# Design review of a nanobody against HPr

The target was the phosphocarrier protein HPr from Burkholderiaceae.

Target sequence: MAQALIEIGPKWGRYDTARAGEALAGAAGRFQSDIVVVANGRHANAKDAMSVVALRAKCGTRMQILSSGPDEDDALDSLASLLTQR

Starting nanobody, numbered sequentially along the chain: QVQLQESGGGLVQAGGSLRLSCAASERLSSFSSVGWFRQAPGREREFLAQIKIRTGATYYAESVKDRTTISRDNAKNTVYLEMNNLNADDTGIYFCAAQRPDPDDPHPVRLYWGQGTQVTVSS

Computed backbone of the complex, before any changes:
Amino acid sequence: MAQALIEIGPKWGRYDTARAGEALAGAAGRFQSDIVVVANGRHANAKDAMSVVALRAKCGTRMQILSSGPDEDDALDSLASLLTQR
Amino acid sequence: QVQLQESGGGLVQAGGSLRLSCAASERLSSFSSVGWFRQAPGREREFLAQIKIRTGATYYAESVKDRTTISRDNAKNTVYLEMNNLNADDTGIYFCAAQRPDPDDPHPVRLYWGQGTQVTVSS
């Protein structure tokens, strides 16, 4: 299992919450690993757009990413890079 | 392509209940999940509930789970939201959303949204 704690960057703040959840879930869906994101006292399957939207994560939100599977490190690196873009 | 139509909104008395319908333009089995969101004036769209179509599993936002039920009728291609004990904070536009895998895309996450139905809770 791979994990990281990140802070969501300002590029993410340019999406409305629904589009942000769709984008994260799309990116996560590229990987075979199970991916969980934790923010605002809630957790979600990162591949489930509706559950990601429910986190209400925004620019400046601290988020934990947990990845488990054959491509767990690539998944973690990709999502952390996406979520922290400036 | 995918069309979702919400109905059942309107004016409701505080302490009352609502039952909303989301009719889909295609079989529910083409979706991985269907859910409900709402948007109060001046606020972001907020998740309320979802149902996983294959398994029937349901998930609710913690703030409403004690008074909310999501259900479906596959024969009518319709998903329902019932919410009891309404108060003024429940006023807003209620949206249905559906997610399905794109069979031509290995990362198949698209949300399809309905137009929304207004619910207004009066004192």
């Amino acid at each position: 299992m791979a994990q990281a704690l990140i802070e969501i960057g300002p590029k993410w703040g340019r999406y409305d919450t629904a589009r942000a959840g769709e984008a994260l879930a799309g990116a996560a869906g590229r990987f075979q690993s199970d991916i969980v994101v934790v923010a605002n006292g809630r957790h979600a399957n990162a591949k489930d757009a509706m559950s990601v939207v429910a986190l209400r994560a925004k620019c400046g939100t601290r988020m934990q990413i947990l990845s488990s599977g054959p491509d767990e490190d690539d998944a973690l690196d990709s999502l952390a890079s996406l979520l922290t873009q400036r | 392509q995918v069309q979702l139509q919400e109905s059942g909104g309107g004016l409701v008395q505080a302490g009352g209940s609502l039952r909303l319908s989301c009719a889909a333009s295609e079989r529910l089995s083409s979706f991985s999940s269907v859910g409900w969101f709402r948007q109060a004036p001046g606020r972001e769209r907020e998740f309320l509930a979802q149902i996983k179509i294959r398994t029937g599993a349901t998930y609710y936002a913690e703030s409403v789970k004690d008074r909310t039920t999501i259900s479906r009728d596959n024969a009518k291609n319709t998903v329902y939201l019932e919410m009891n004990n309404l108060n003024a904070d429940d006023t807003g536009i209620y949206f249905c959303a559906a997610q399905r895998p794109d069979p031509d895309d290995p990362h198949p996450v698209r949300l399809y949204w309905g137009q929304g139905t207004q619910v207004t809770v009066s004192s």

Every structure and outcome here reflects how a prediction model saw the interface, and none was measured in a laboratory.

Step 1. Ala98Thr/Arg110Tyr in the nanobody's CDR3 sent computed binding sharply down. Ala98 had only grazed target Met50, and Arg110 target Glu22. The variant could not be placed with confidence, so neither mutation could be singled out. The starting design remained the template, the best design so far.

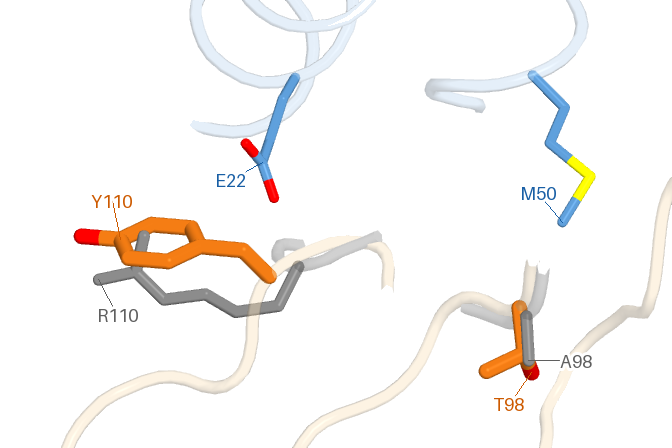
Ala98Thr/Arg110Tyr near target Glu22 and Met50, overlaid on the earlier pose, with old side chains gray, new ones orange and target residues blue. Only one of the repeated predictions is pictured each time, with dashes for its possible hydrogen bonds; the discussion ignores those that don't recur across predictions.

Step 2. With Pro101Tyr/Val109Pro in CDR3, the modelled interface improved, and the variant became the template. Neither new residue touched the target steadily, and Val109's packing on target Ala25 and Gly26 was lost. Elsewhere, binder Leu111 reached target Val53, and framework Glu44 traded a hydrogen bond to target Thr17 for contacts with Arg56 and Lys58. The benefit may have come indirectly, through loop shape.

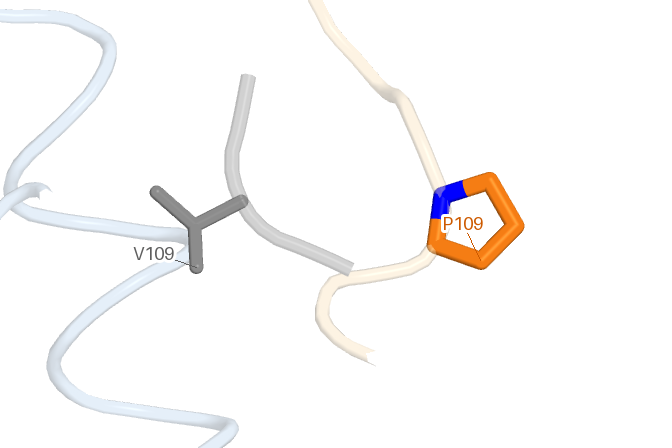
Val109Pro, with the old binder overlaid on the new pose and no target residue close enough to draw.

Step 3. Lys52Tyr/Ala97Leu raised computed binding and was carried forward. In CDR2, a salt bridge to target Asp48 became a tyrosine hydrogen bond. In CDR3, leucine offered target Met50 more nonpolar surface than alanine had. Binder Gln99 gained contacts with Asp48 and Met50, and Pro109 settled on target Ala49, although Glu44 gave up its recent gains. A closer fit around Met50 was a plausible explanation.

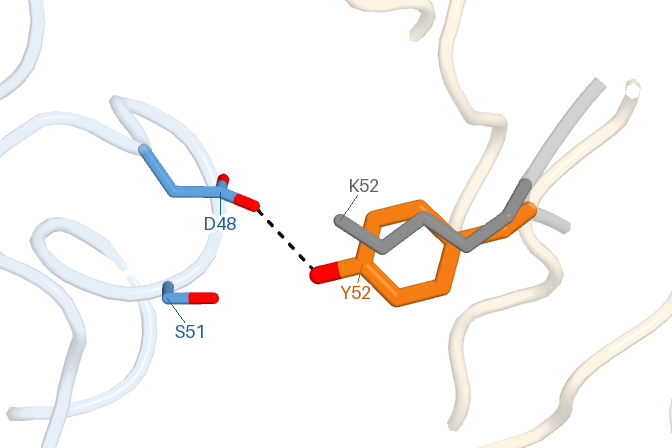
Lys52Tyr with target Asp48 and Ser51.

Step 4. Tyr101Phe/Leu111Ile made the modelled interface deteriorate badly, and the template stood. Tyr101 had no steady contact, whereas Leu111 had packed against target Ala18, Glu22, Ala49 and Met50 and hydrogen-bonded to Glu22 through its backbone. Isoleucine branches nearer the backbone and may have fitted poorly, but no reliable pose emerged to show it.

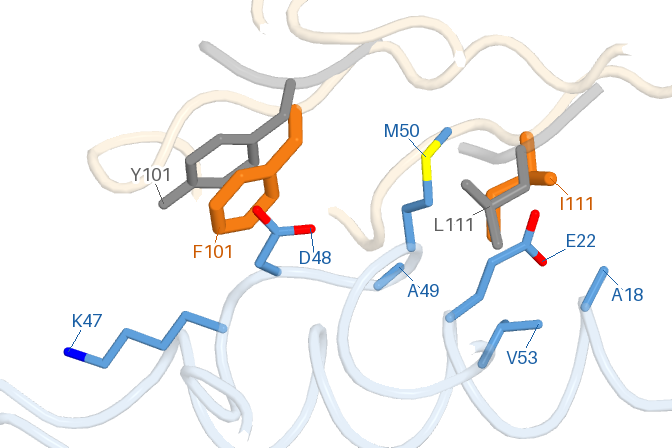
Tyr101Phe/Leu111Ile on the earlier pose, with target residues including Glu22, Lys47 and Met50.

Step 5. Pro108Lys in CDR3 improved the modelled interface and joined the template. Proline had brushed target Glu22 and Gly26, while lysine made no lasting contact. Neighboring His107 regained a hydrogen bond to the backbone of target Gly29, and Gln99 lost its bond to target Asp48. Removing the proline ring perhaps freed the loop to position His107.

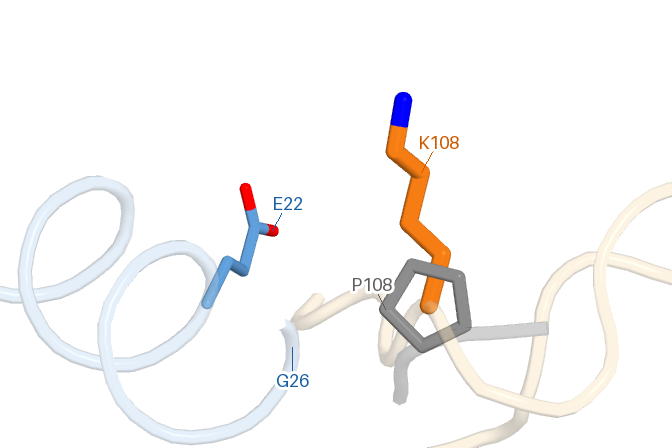
Pro108Lys with target Glu22 and Gly26.

Step 6. Ser33Leu in CDR1 lowered computed binding steeply and was dropped. Leucine packed on target Met50, which serine had hardly reached, but binder Gln99 and Leu111 both lost their packing on that methionine. The added bulk apparently disrupted more useful contacts than it supplied.

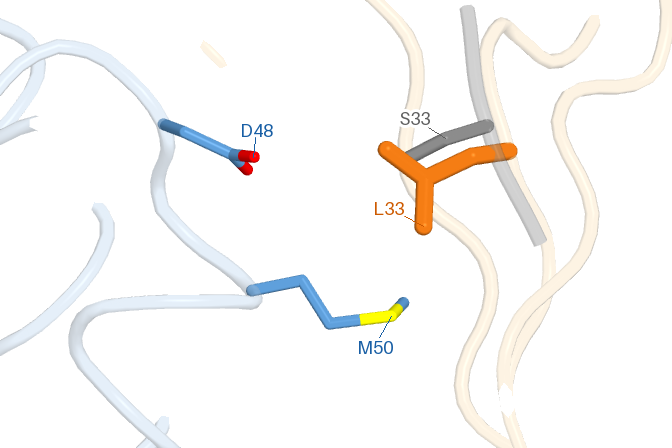
Ser33Leu with target Asp48 and Met50.

Step 7. Ser29Phe/Ile53Met left computed binding essentially unchanged, so the template stayed. These CDR1 and CDR2 positions had no steady target contact before or after. Binder Asp105 formed a salt bridge with target Arg30, without evident net benefit.

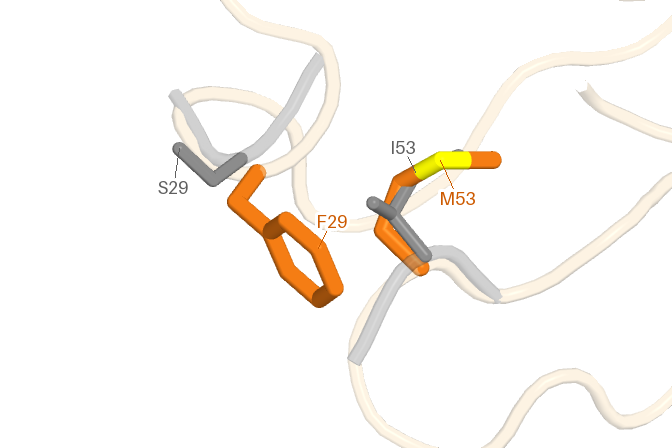
Ser29Phe/Ile53Met, with no target residue near enough to draw.

Step 8. Under Tyr59Asp/Leu111Tyr the modelled interface deteriorated severely, and the pair was discarded. Tyr59 in CDR2 had only skimmed target Arg42 and His43. A tyrosine at 111 may have been too large for leucine's niche between the target helices, though the variant had no dependable pose and the aspartate could also have contributed.

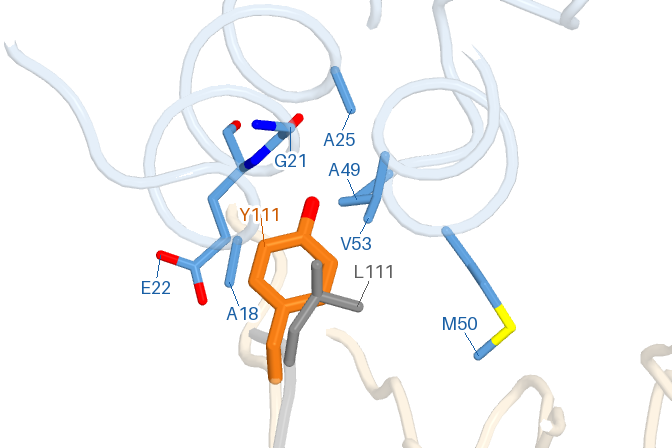
Leu111Tyr on the earlier pose, with target residues including Ala18, Glu22, Ala49 and Met50.

Step 9. Tyr52Lys/Leu97Ala, reversing step 3, took computed binding far down and was not kept. The salt bridge to target Asp48 returned, but Ala97 scarcely reached target Met50 and binder Gln99 stopped packing on it. Added hydrogen bonds from binder Gln50 to target Ser51 and from Gln99 to Asp48 did not compensate. Covering the methionine seemed to matter more than these polar contacts.

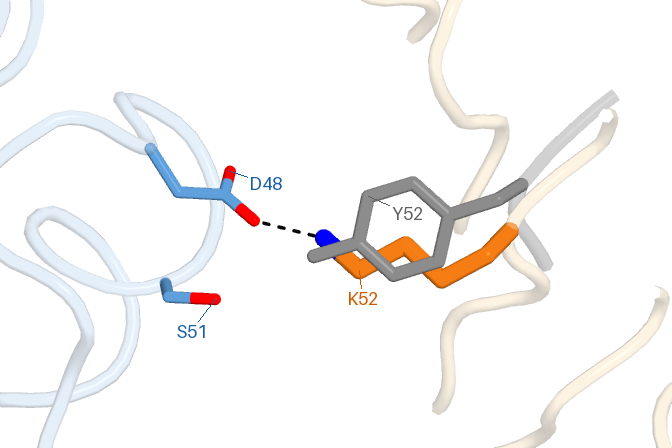
Tyr52Lys with target Asp48 and Ser51.

Step 10. Ser33Asp/Tyr101Gln caused a large fall in computed binding, leaving the template in place. Ser33 had lightly touched target Met50, and Tyr101 target Lys47. Aspartate would have put a negative charge near the nonpolar methionine and target Asp48, but without a trustworthy pose this remained conjecture.

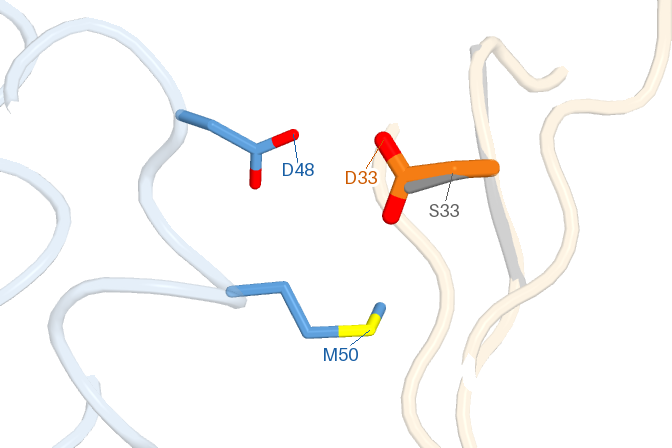
Ser33Asp on the earlier pose, with target Asp48 and Met50.

Step 11. The modelled interface deteriorated greatly with Ser33Tyr/Tyr59Arg, which was set aside. Tyr33 packed on target Asp48 and Met50, and Arg59 hydrogen-bonded to target Ser51. However, binder Tyr52 lost its bond to Asp48 and Gln99 its packing on Met50. The resemblance to step 6 suggested crowding at position 33.

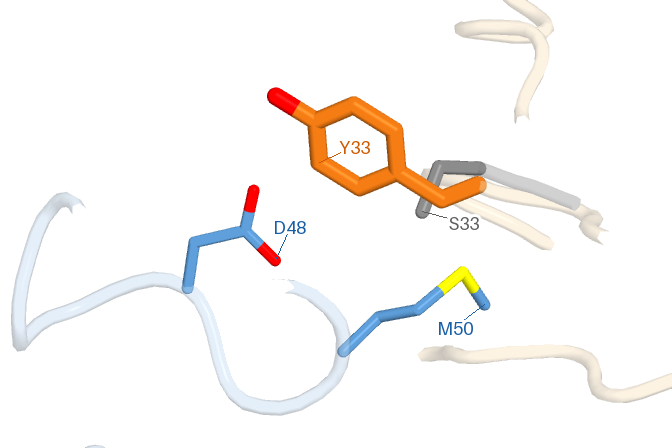
Ser33Tyr with target Asp48 and Met50.

Step 12. Gly35Trp/Gln99Leu drove computed binding far lower and was rejected. Gln99 had packed on target Met50 and hydrogen-bonded to the backbone of Ala49 and Met50, which a leucine side chain cannot do. Gly35 in CDR1 lay at the edge of Met50, probably with little room for tryptophan. No credible pose was available to separate these explanations.

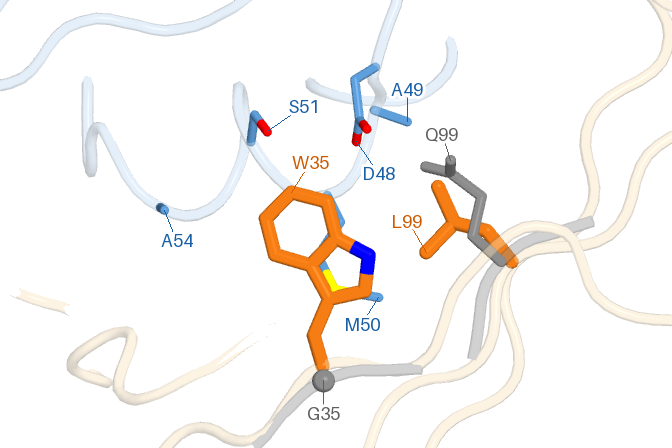
Gly35Trp/Gln99Leu on the earlier pose, with target residues including Asp48, Ala49 and Met50.

Step 13. After Leu97Trp/His107Ser the modelled interface was much poorer, and the template was retained. Leu97 had rested on target Met50, while His107 had packed on target Gly29 and bonded to its backbone. Tryptophan may have overfilled the first site, or serine fallen short of the second, but the variant's placement was uncertain.

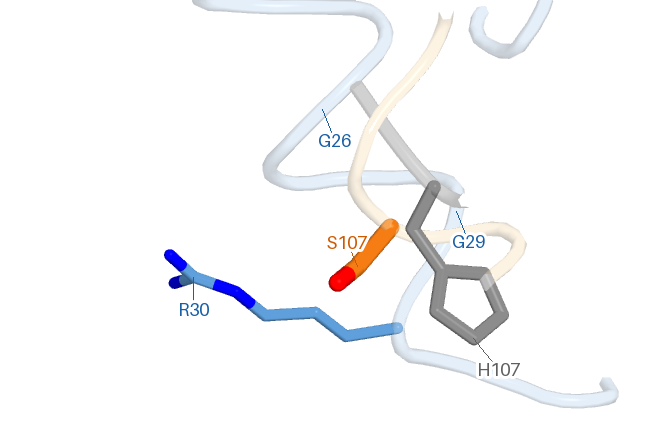
His107Ser with target Gly26, Gly29 and Arg30.

Step 14. Computed binding went down heavily with Tyr59Pro/Pro109Met, and neither was adopted. Met109 packed on target Glu22, Ala25 and Ala49, just as proline had, and Pro59 gave up only glancing contacts. Binder Gln50, Gln99 and His107 even gained interactions, so the contacts did not explain the result. Proline may have strained the strand at 59 or been needed to shape CDR3 at 109.

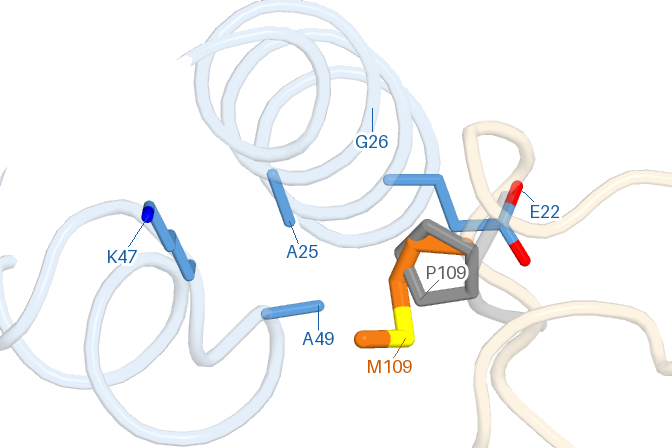
Pro109Met with target residues including Glu22, Ala25 and Ala49.

Step 15. Tyr52Phe/Leu97Ala/Arg110Tyr made the modelled interface deteriorate markedly, and the template held. Phe52 still packed on target Asp48 but lacked the hydroxyl to bond with it, and position 110 remained marginal. As in step 9, Ala97 hardly met target Met50 and binder Gln99 lost its packing there, a shared loss that cast suspicion on the alanine.

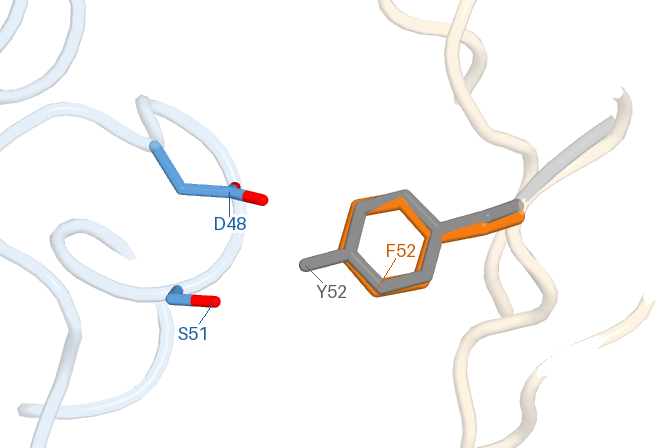
Tyr52Phe with target Asp48 and Ser51.

Step 16. Tyr52Asn/Leu97Phe brought a steep drop in computed binding and went no further. Asparagine may have been too short to reproduce tyrosine's packing and hydrogen bond on target Asp48. Phenylalanine, like tryptophan earlier, may have been too bulky against target Met50. The pose was too uncertain to check either idea.

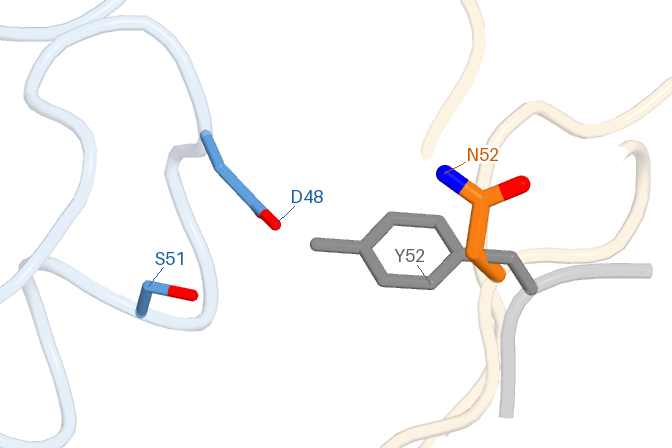
Tyr52Asn with target Asp48 and Ser51.

Step 17. With Ala98Phe/Leu111Ile, computed binding fell a long way, and the template was unchanged. A large ring replaced an alanine that just reached target Met50, and the well-packed Leu111 was altered again. As with the other variants at either position, no convincing pose resulted, though neither position was ever mutated alone.

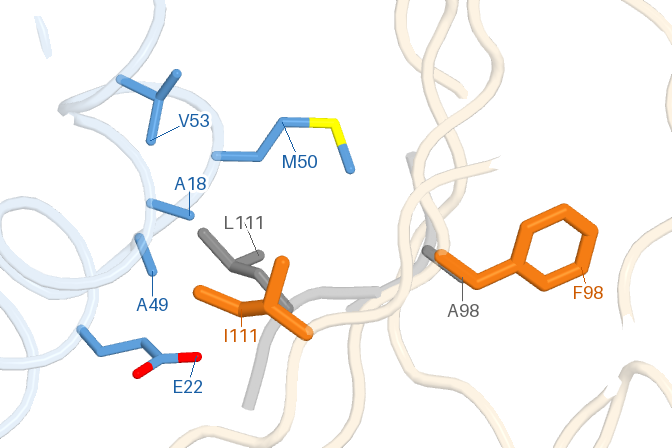
Ala98Phe/Leu111Ile on the earlier pose, with target residues including Glu22, Ala49 and Met50.

Step 18. Ser29Phe/Leu97Met/Pro106Gly improved the modelled interface and became the template. Met97 kept the packing on target Met50, while positions 29 and 106 made no steady contact. Binder Gln50 gained a hydrogen bond to target Ser51, and Gln99 one to target Asp48, but both had also appeared in poorer variants. A flexible methionine or a looser CDR3 may have eased the fit, and no mutation could take sole credit.

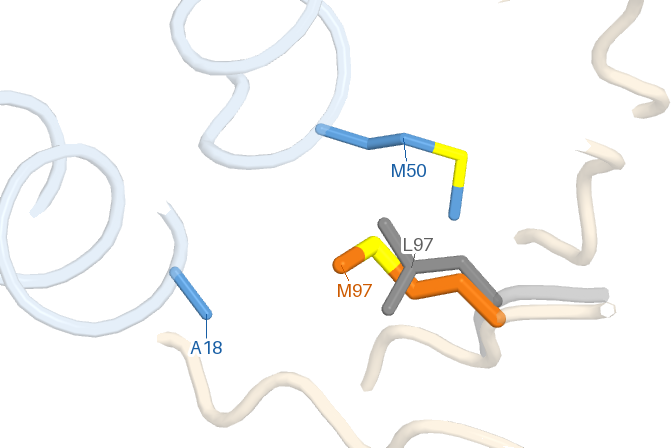
Leu97Met with target Ala18 and Met50.

Step 19. Gln99Trp/Asp105Asn/His107Arg sent computed binding down sharply and was not retained. Trp99 packed on target Asp48, Ala49 and Met50 but made none of glutamine's hydrogen bonds. Asn105 lost the salt bridge to target Arg30, and Arg107 left target Gly29 and Arg30, possibly repelled by the like charge. Binder Gln50 and Leu111 also lost contacts, suggesting a broadly disturbed interface.

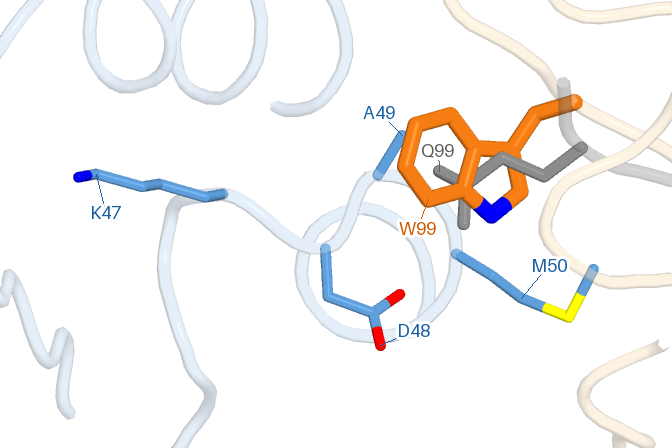
Gln99Trp with target Lys47, Asp48, Ala49 and Met50.

The best design was that of step 18, with a confidently modelled interface and computed binding far above the start. It carried Ser29Phe/Lys52Tyr/Ala97Met/Pro101Tyr/Pro106Gly/Pro108Lys/Val109Pro.

Final sequence: QVQLQESGGGLVQAGGSLRLSCAASERLFSFSSVGWFRQAPGREREFLAQIYIRTGATYYAESVKDRTTISRDNAKNTVYLEMNNLNADDTGIYFCMAQRYDPDDGHKPRLYWGQGTQVTVSS

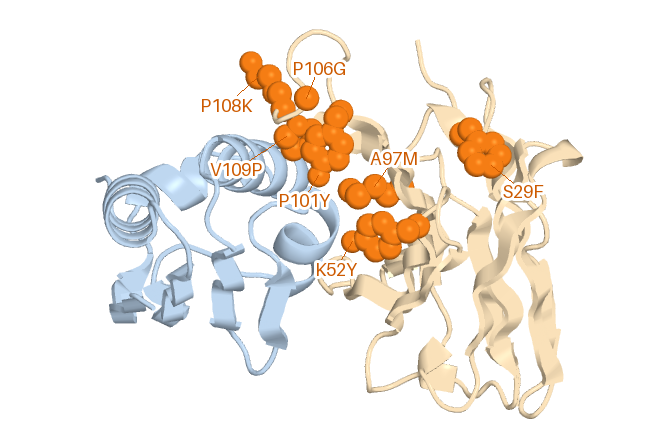
The final complex, with the target pale blue, the binder pale orange and side chains differing from the start as orange spheres.

The predictions favored a binder that enclosed target Met50 with Phe37, Gln50, Gln99, Leu111 and a medium-sized nonpolar residue at 97, either leucine or methionine. Beside that core, target Asp48 suited uncharged hydrogen-bond donors at binder positions 50, 52 and 99, with Gln99 also holding the target backbone and Tyr101 reaching the backbone of target Lys47. Along the target helix bearing Glu22, the favored arrangement placed Pro109 and Leu111 on the surface, His107 at target Gly29 and Asp105 opposite target Arg30. Framework Phe47 covered target Ala54, and Glu44 paired with target Lys58.

The predictions argued against enlarging binder Ser33. Less directly, because these mutations came in combinations, they disfavored alanine or aromatic rings at 97, bulk at 35 or 98, and replacing Tyr52, Tyr59, Gln99, His107 or Leu111. Above all, they favored preserving the existing packing around target Met50 over adding new contacts at its expense.